Scientist: Our target is a PepSY domain-containing protein from unclassified Nitrososphaerota, and this sequence may be only one domain of it: MTKDRGEGELFSKQTDASKVKDIARKFFQYNYSACSIESATLQNNTWSVKALVTLFGQHSDKTLVIDSKTGRIIN
The binder is a 94-residue helical minibinder, and this starting sequence is our first baseline: SLFHRYFQRLVKLWAQLQKNPKDKKIIKKIINTLKKMKNLRDPEAKKKEEPIRDLIKALKNAASKSDDKEVASLLLEAKKVAEEVVEEIKKQSQ
Where do the two meet?

Colleague: On the target, the site combines Phe27, Tyr30 and Asn31 from helices, Tyr32, Phe56 and Gly57 from loops, and Leu55, Gln58, Ser60 and Lys62 from strands. The binder covers it with helices 1 and 3. In the starting model, binder Phe7, Leu10, Val11, Trp14, Leu55 and Ala58 gather around target Phe56, while binder Glu50 and Asp54 form salt bridges with target Lys62. The structures are computed, and so is every verdict: each is a prediction model's opinion of the interface, not a bench result. Whether any of these designs really binds is unknown.

Scientist: The first step is A58T, on helix 3. The baseline's Ala58 sits against target Phe56 and Gln58. What does threonine do?

Colleague: It is predicted to impair binding, so the baseline stays. The model doesn't settle on a trustworthy placement, so the new contacts can't be read. Threonine is bulkier and more polar than alanine, which may suit this close spot beside Phe56 poorly.

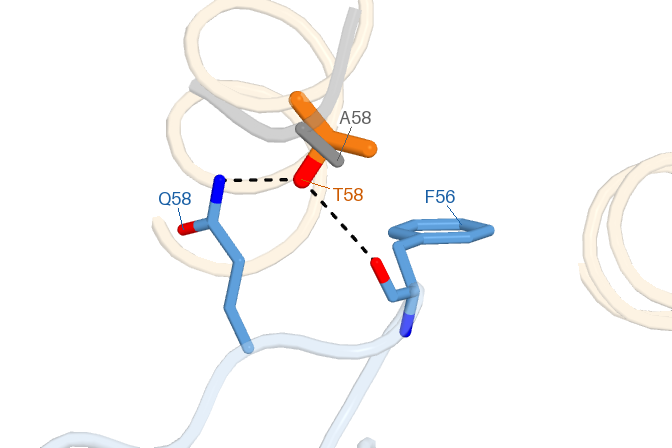
Binder mutation A58T with target Phe56 and Gln58; the old side chain is gray, the new one orange and the target's residues blue. The close-ups each come from a single predicted structure, whose polar contacts are dashed; the description keeps to bonds found in a majority of the models.

Scientist: Next, a pair: F7A on helix 1 and A58Q on helix 3. Phe7 packs against target Leu55 and Phe56, and Ala58 against Phe56 and Gln58.

Colleague: The double mutant is a poorer predicted binder, and the baseline is kept. Neither new side chain has a reliable position. F7A removes a large aromatic surface and A58Q adds polar bulk; either could hurt, and this step can't separate them.

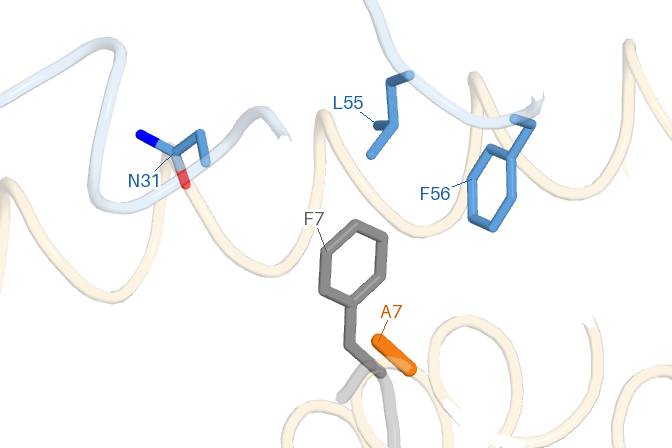
Binder mutation F7A, laid onto the earlier design's pose, near target Asn31, Leu55 and Phe56.

Scientist: Another pair: L10V on helix 1 and L55Y on helix 3. Both leucines rest on target Phe56.

Colleague: Predicted binding is about level with the baseline, which remains in place. Val10 and Tyr55 both still pack on Phe56, although the binder's overall pose shifts. Both replacements keep some apolar surface, which may be why the pair is tolerated.

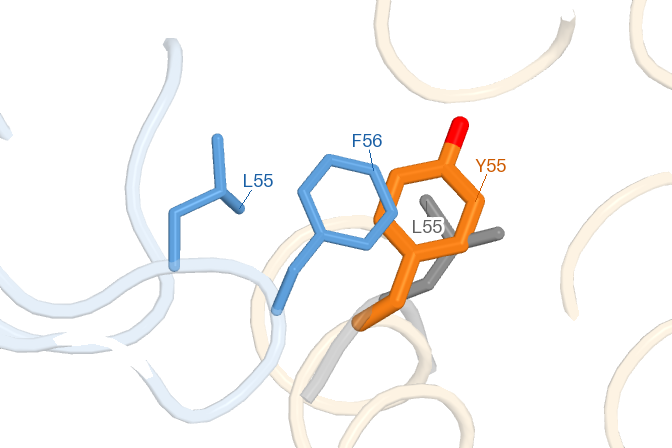
Binder mutation L55Y, with the old binder laid onto the new pose, near target Leu55 and Phe56.

Scientist: Now F7Y alone. The old ring lies on target Leu55 and Phe56, and tyrosine adds only a hydroxyl to it.

Colleague: Even so, the mutant is expected to be a weaker binder, and the baseline holds. No dependable set of contacts emerges for Tyr7. The added polar group may be unwelcome against this greasy patch.

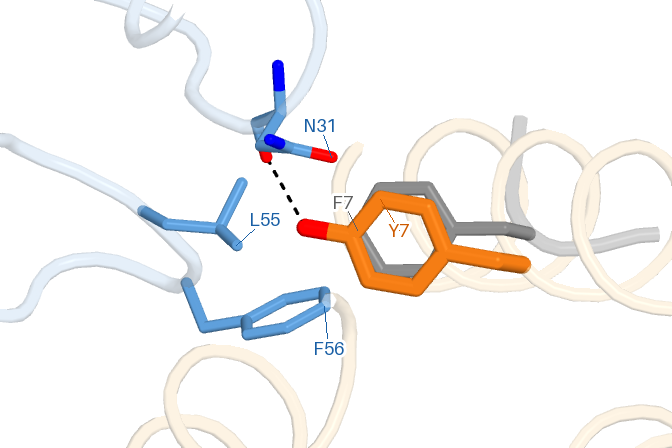
Binder mutation F7Y near target Asn31, Leu55 and Phe56.

Scientist: What if F7Y comes with E44K? Phe7 has the same contacts as before, and Glu44, on helix 3, only grazes target Tyr30.

Colleague: The pair is inferior by the score, and we keep the baseline. Neither Tyr7 nor Lys44 is placed with confidence. F7Y alone is already predicted to be worse, so E44K at least doesn't rescue it; its own effect stays unknown.

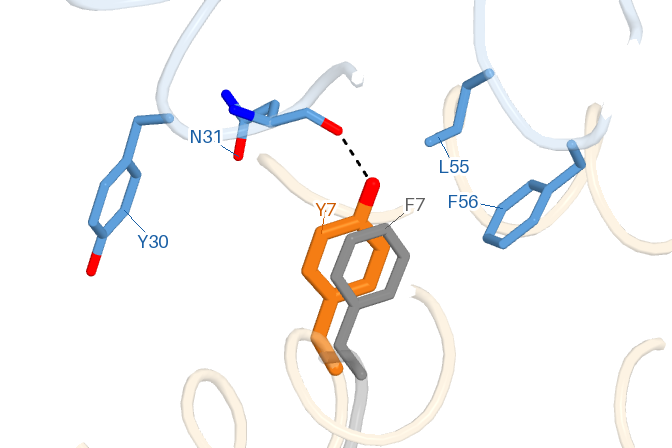
Binder mutation F7Y, from the step that also carries E44K, near target Tyr30, Asn31, Leu55 and Phe56.

Scientist: Position 7 again, with F7N. That trades the ring on target Leu55 and Phe56 for a small amide.

Colleague: This one is predicted to impair binding too, leaving the baseline unchanged. Asn7's contacts can't be read reliably. Asparagine is smaller and polar, so it probably can't replace the apolar cover that phenylalanine gives.

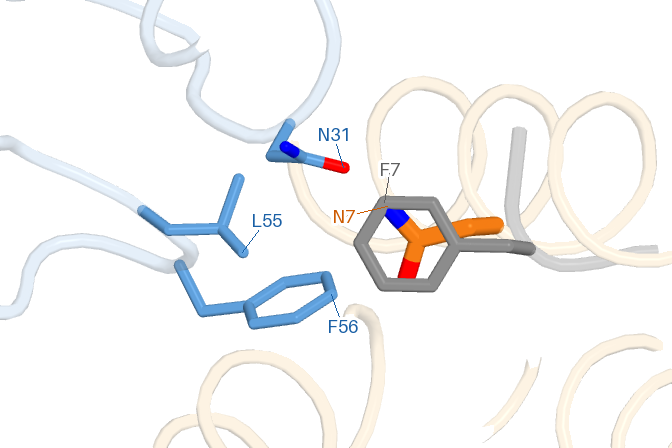
Binder mutation F7N near target Asn31, Leu55 and Phe56.

Scientist: Then E44D, a mutation that keeps the charge but shortens the side chain. Glu44 makes only slight contact with target Tyr30.

Colleague: It makes no real difference to predicted binding, and the baseline isn't replaced. Asp44 has no clear placement either. With so little contact to begin with, a small change here may simply matter little.

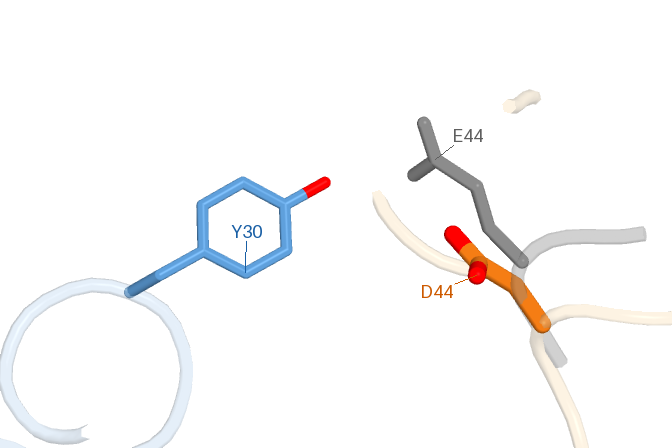
Binder mutation E44D near target Tyr30.

Scientist: On helix 1, the next step is W14F. Trp14 packs on target Phe56, and its side chain also hydrogen-bonds to that residue's backbone.

Colleague: By the score, the mutant is far superior, and it becomes the new baseline. Phe14 still packs on Phe56 but gives up the hydrogen bond. My inference is that a smaller, fully apolar ring suits this spot better, though the contact list alone doesn't explain so large a gain.

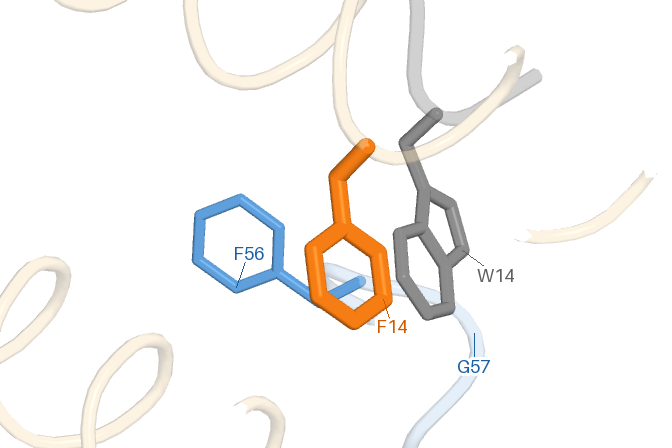
Binder mutation W14F near target Phe56 and Gly57.

Scientist: With Phe14 in place, we return to position 7 for F7E. Phe7 still covers target Leu55 and Phe56.

Colleague: Predicted binding is far weaker, so the Phe14 design remains the baseline. Glu7 merely brushes target Asn31 and Leu55. Binder Leu10 and Pro51 pick up packing on Phe56 and Leu55 respectively, but binder Glu50 no longer packs on Lys62. A charged side chain is likely a bad match for the apolar surface that Phe7 covers.

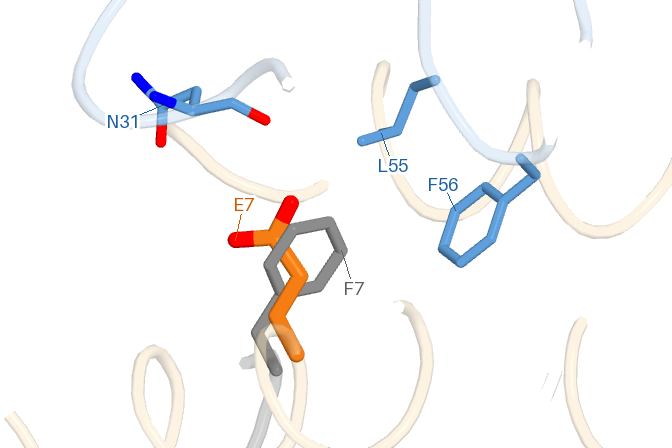
Binder mutation F7E near target Asn31, Leu55 and Phe56.

Scientist: Two mutations next: K48H on helix 3 and K91R on helix 4. Lys48 hydrogen-bonds to target Asn31 and to the backbone of Tyr30, while Lys91 has no steady contact with the target.

Colleague: Together they are predicted to improve binding, and the design carrying both is the new baseline. His48 keeps a hydrogen bond to Asn31 and now packs on it. Nearby, binder His4 and Glu44 gain hydrogen bonds to Asn31 and Tyr30, and Phe7 reaches Asn31. Arg91 still has no steady contact, so K48H is the likelier contributor, but the two are never tested apart.

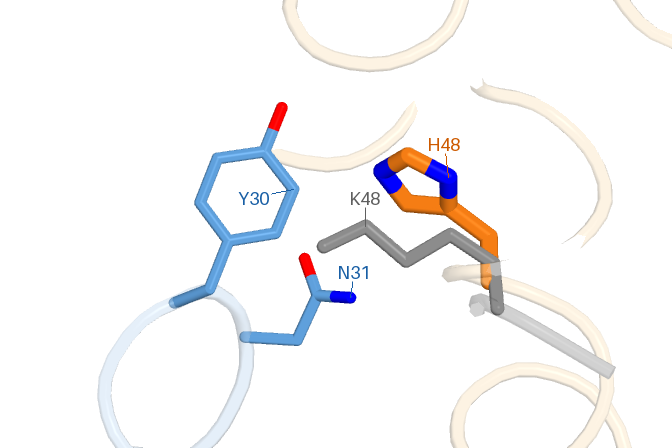
Binder mutation K48H near target Tyr30 and Asn31.

Scientist: Does F7I fare differently on this baseline? Phe7 now packs on target Asn31, Leu55 and Phe56, and isoleucine stays greasy but loses the ring.

Colleague: It is a poorer predicted binder, and the baseline stands. Ile7 just skims Asn31. Elsewhere, the binder loses Gln18's hydrogen bond to the Phe56 backbone, Glu44's to Tyr30, and Lys47's packing on Tyr30. Being apolar seems not to be enough here; the broad aromatic ring may be what counts.

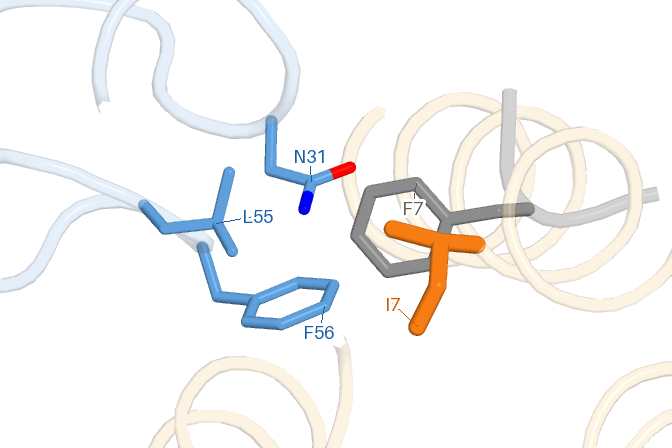
Binder mutation F7I near target Asn31, Leu55 and Phe56.

Scientist: Now Q18Y with A58Q. The Gln18 side chain, on helix 1, hydrogen-bonds to the backbone of target Phe56, and Ala58 packs on Phe56.

Colleague: The pair is expected to be a much weaker binder, so nothing is carried forward. Neither replacement has a firm position. Polar bulk at 58 and the loss of Gln18 are both plausible causes, and the step doesn't tell them apart.

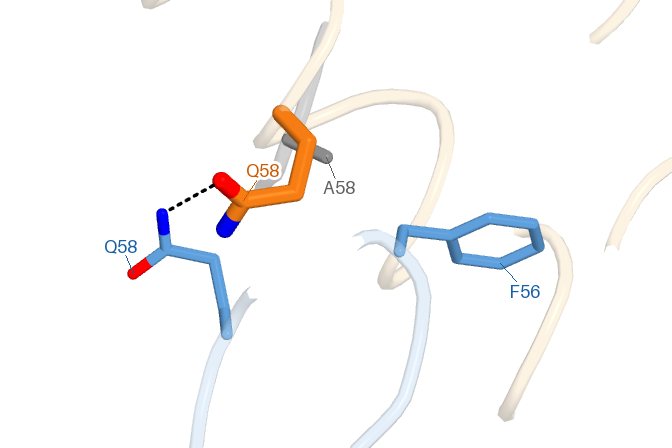
Binder mutation A58Q, from the step that also carries Q18Y, near target Phe56 and Gln58.

Scientist: At position 55 on helix 3, L55F swaps a leucine that packs on target Phe56 for an aromatic ring.

Colleague: The score barely separates the two, and the baseline keeps its leucine. Phe55 packs on Phe56 as well, though binder Asp54 loses its own packing there. One apolar side chain seems to stand in for another.

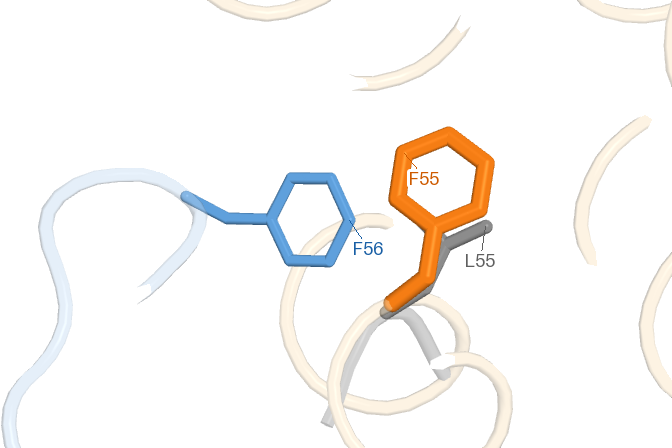
Binder mutation L55F near target Phe56.

Scientist: Next is K47L, also on helix 3. Lys47 packs on target Tyr30, and its backbone hydrogen-bonds to Asn31.

Colleague: This mutant is a better predicted binder and becomes the baseline. Leu47 keeps both contacts, as a backbone hydrogen bond needn't depend on the side chain. An uncharged, greasy side chain probably suits Tyr30's ring better than lysine does.

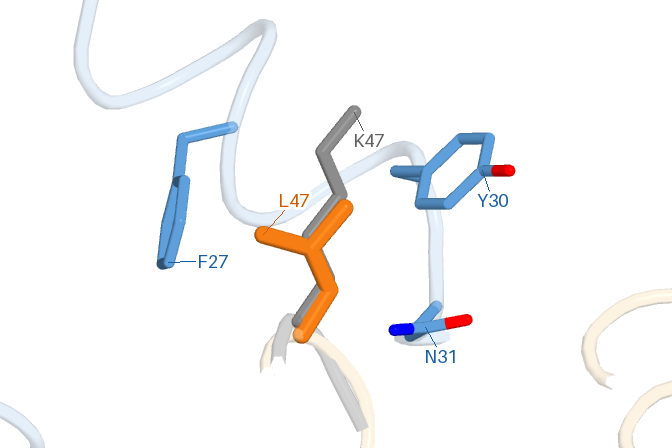
Binder mutation K47L near target Phe27, Tyr30 and Asn31.

Scientist: Then F7Y returns, this time with K57I. Phe7 packs on target Asn31 and Phe56, and Lys57, on helix 3, sits near target Lys62, which has the same charge.

Colleague: Predicted binding is weaker, and the baseline stays put. Tyr7 packs on Asn31 and hydrogen-bonds to its backbone, but its packing on Phe56 is gone. Ile57 only touches the edge of target Gln58, and binder Asn61 gains a hydrogen bond to Gln58. Removing the like charge doesn't make up the difference, and the new hydrogen bonds don't either. Tyrosine at 7 scores worse in every background tried.

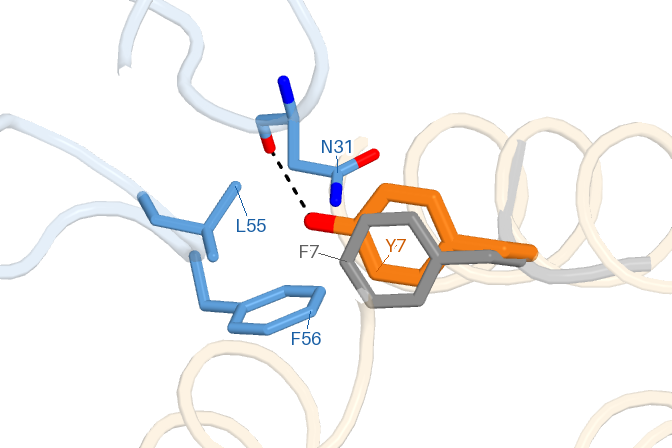
Binder mutation F7Y, from the step that also carries K57I, near target Asn31, Leu55 and Phe56.

Scientist: Two prolines next: L10P on helix 1 and K57P on helix 3. Leu10 now only grazes target Phe56, and Lys57 is still close to Lys62.

Colleague: The double mutant is far inferior by the score, and the baseline is unchanged. There is no trustworthy pose to read. The old contacts are too slight to explain the drop; proline tends to disrupt helices, so the damage may lie in the binder's own fold. Which proline matters more is unclear.

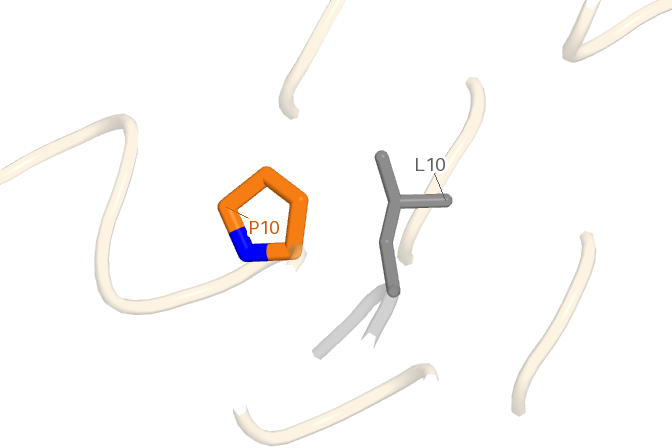
Binder mutation L10P, with no target residue close enough to be drawn.

Scientist: Helix 3 also has a proline of its own, and this step is P51E. Pro51 packs on target Asn31 and Tyr32.

Colleague: Glutamate here is predicted to impair binding badly, so Pro51 remains in the baseline. Glu51's contacts can't be resolved. It puts a charge where a compact, apolar side chain was, which probably costs packing.

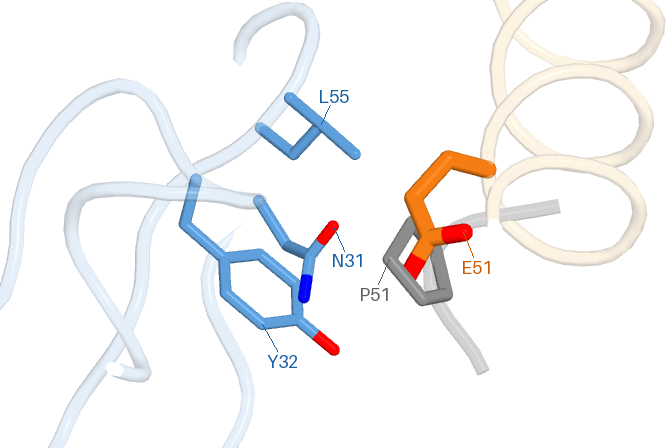
Binder mutation P51E near target Asn31, Tyr32 and Leu55.

Scientist: Now D54N with L55M. Asp54 hydrogen-bonds to target Tyr32, packs on Phe56 and forms a salt bridge with Lys62, while Leu55 packs on Phe56.

Colleague: Predicted binding is much weaker, and the baseline is retained. Neither new residue is placed reliably. Asparagine has no charge to offer Lys62, so D54N is a reasonable suspect, but L55M changes alongside it and the blame can't be assigned.

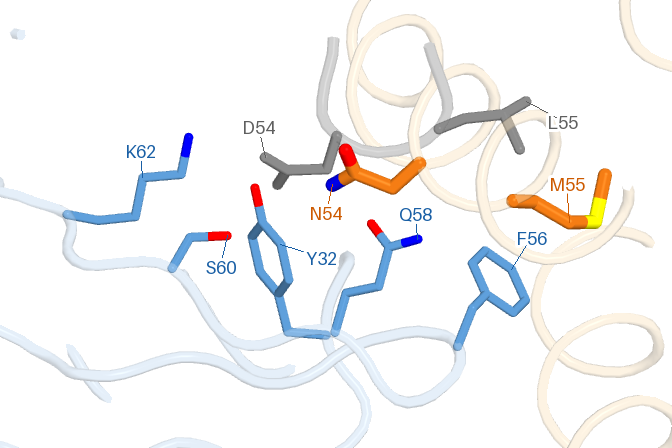
Binder mutations D54N and L55M near target Tyr32, Phe56, Gln58, Ser60 and Lys62.

Scientist: Back to position 51 with P51M, which stays apolar. Pro51 has the same packing on target Asn31 and Tyr32.

Colleague: It is still a far poorer predicted binder, and the baseline survives. Met51 keeps both contacts and adds target Leu55. Yet His4 loses its hydrogen bond to Asn31, Gln18 its bond to the Phe56 backbone, and Leu47 its packing on Tyr30. Local packing alone evidently doesn't account for proline's value.

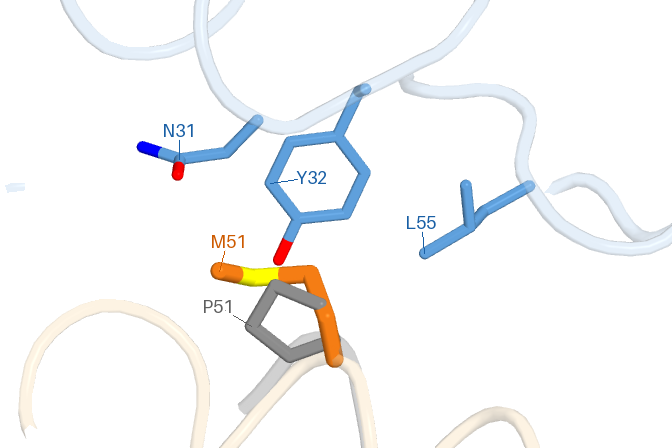
Binder mutation P51M near target Asn31, Tyr32 and Leu55.

Scientist: So which design comes out on top overall?

Colleague: The one with W14F, K48H, K91R and K47L. It is predicted to be a far stronger binder than the starting design, and its modelled interface is confident. Its sequence: SLFHRYFQRLVKLFAQLQKNPKDKKIIKKIINTLKKMKNLRDPEAKLHEEPIRDLIKALKNAASKSDDKEVASLLLEAKKVAEEVVEEIKRQSQ

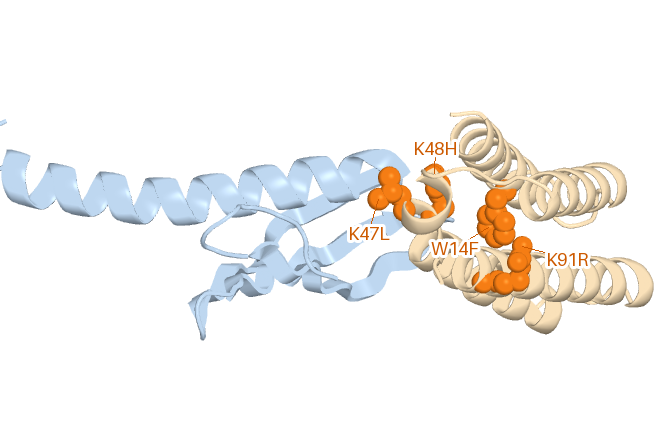
The whole final complex, with the target pale blue, the binder pale orange, and the side chains that differ from the start as orange spheres.

Scientist: What does this target want from a binder, then?

Colleague: The predictions favor an apolar, largely aromatic cover over target Phe56. Position 7 wants phenylalanine: alanine, tyrosine, asparagine, glutamate and isoleucine all score worse, though alanine is only tried alongside A58Q. Position 14 favors phenylalanine over tryptophan. Position 55 accepts leucine or phenylalanine, and apparently tyrosine, which is tried only with L10V.

Around target Tyr30 and Asn31, leucine is favored at 47 and histidine looks good at 48, with the caveat that K91R arrives with it. At 51, keep proline, since both a charged and an apolar replacement score far worse.

Near target Lys62, acidic side chains make sense: Glu50 and Asp54 both form salt bridges in the final model. The case for Asp54 is tentative, because D54N is tested only with L55M. Gln18's hydrogen bond to the Phe56 backbone also looks worth keeping, with similar doubt.

As for what to avoid: polar or charged groups at 7, anything larger than alanine at 58, where threonine alone already scores worse, and new prolines within the helices, though those are tried only as a pair.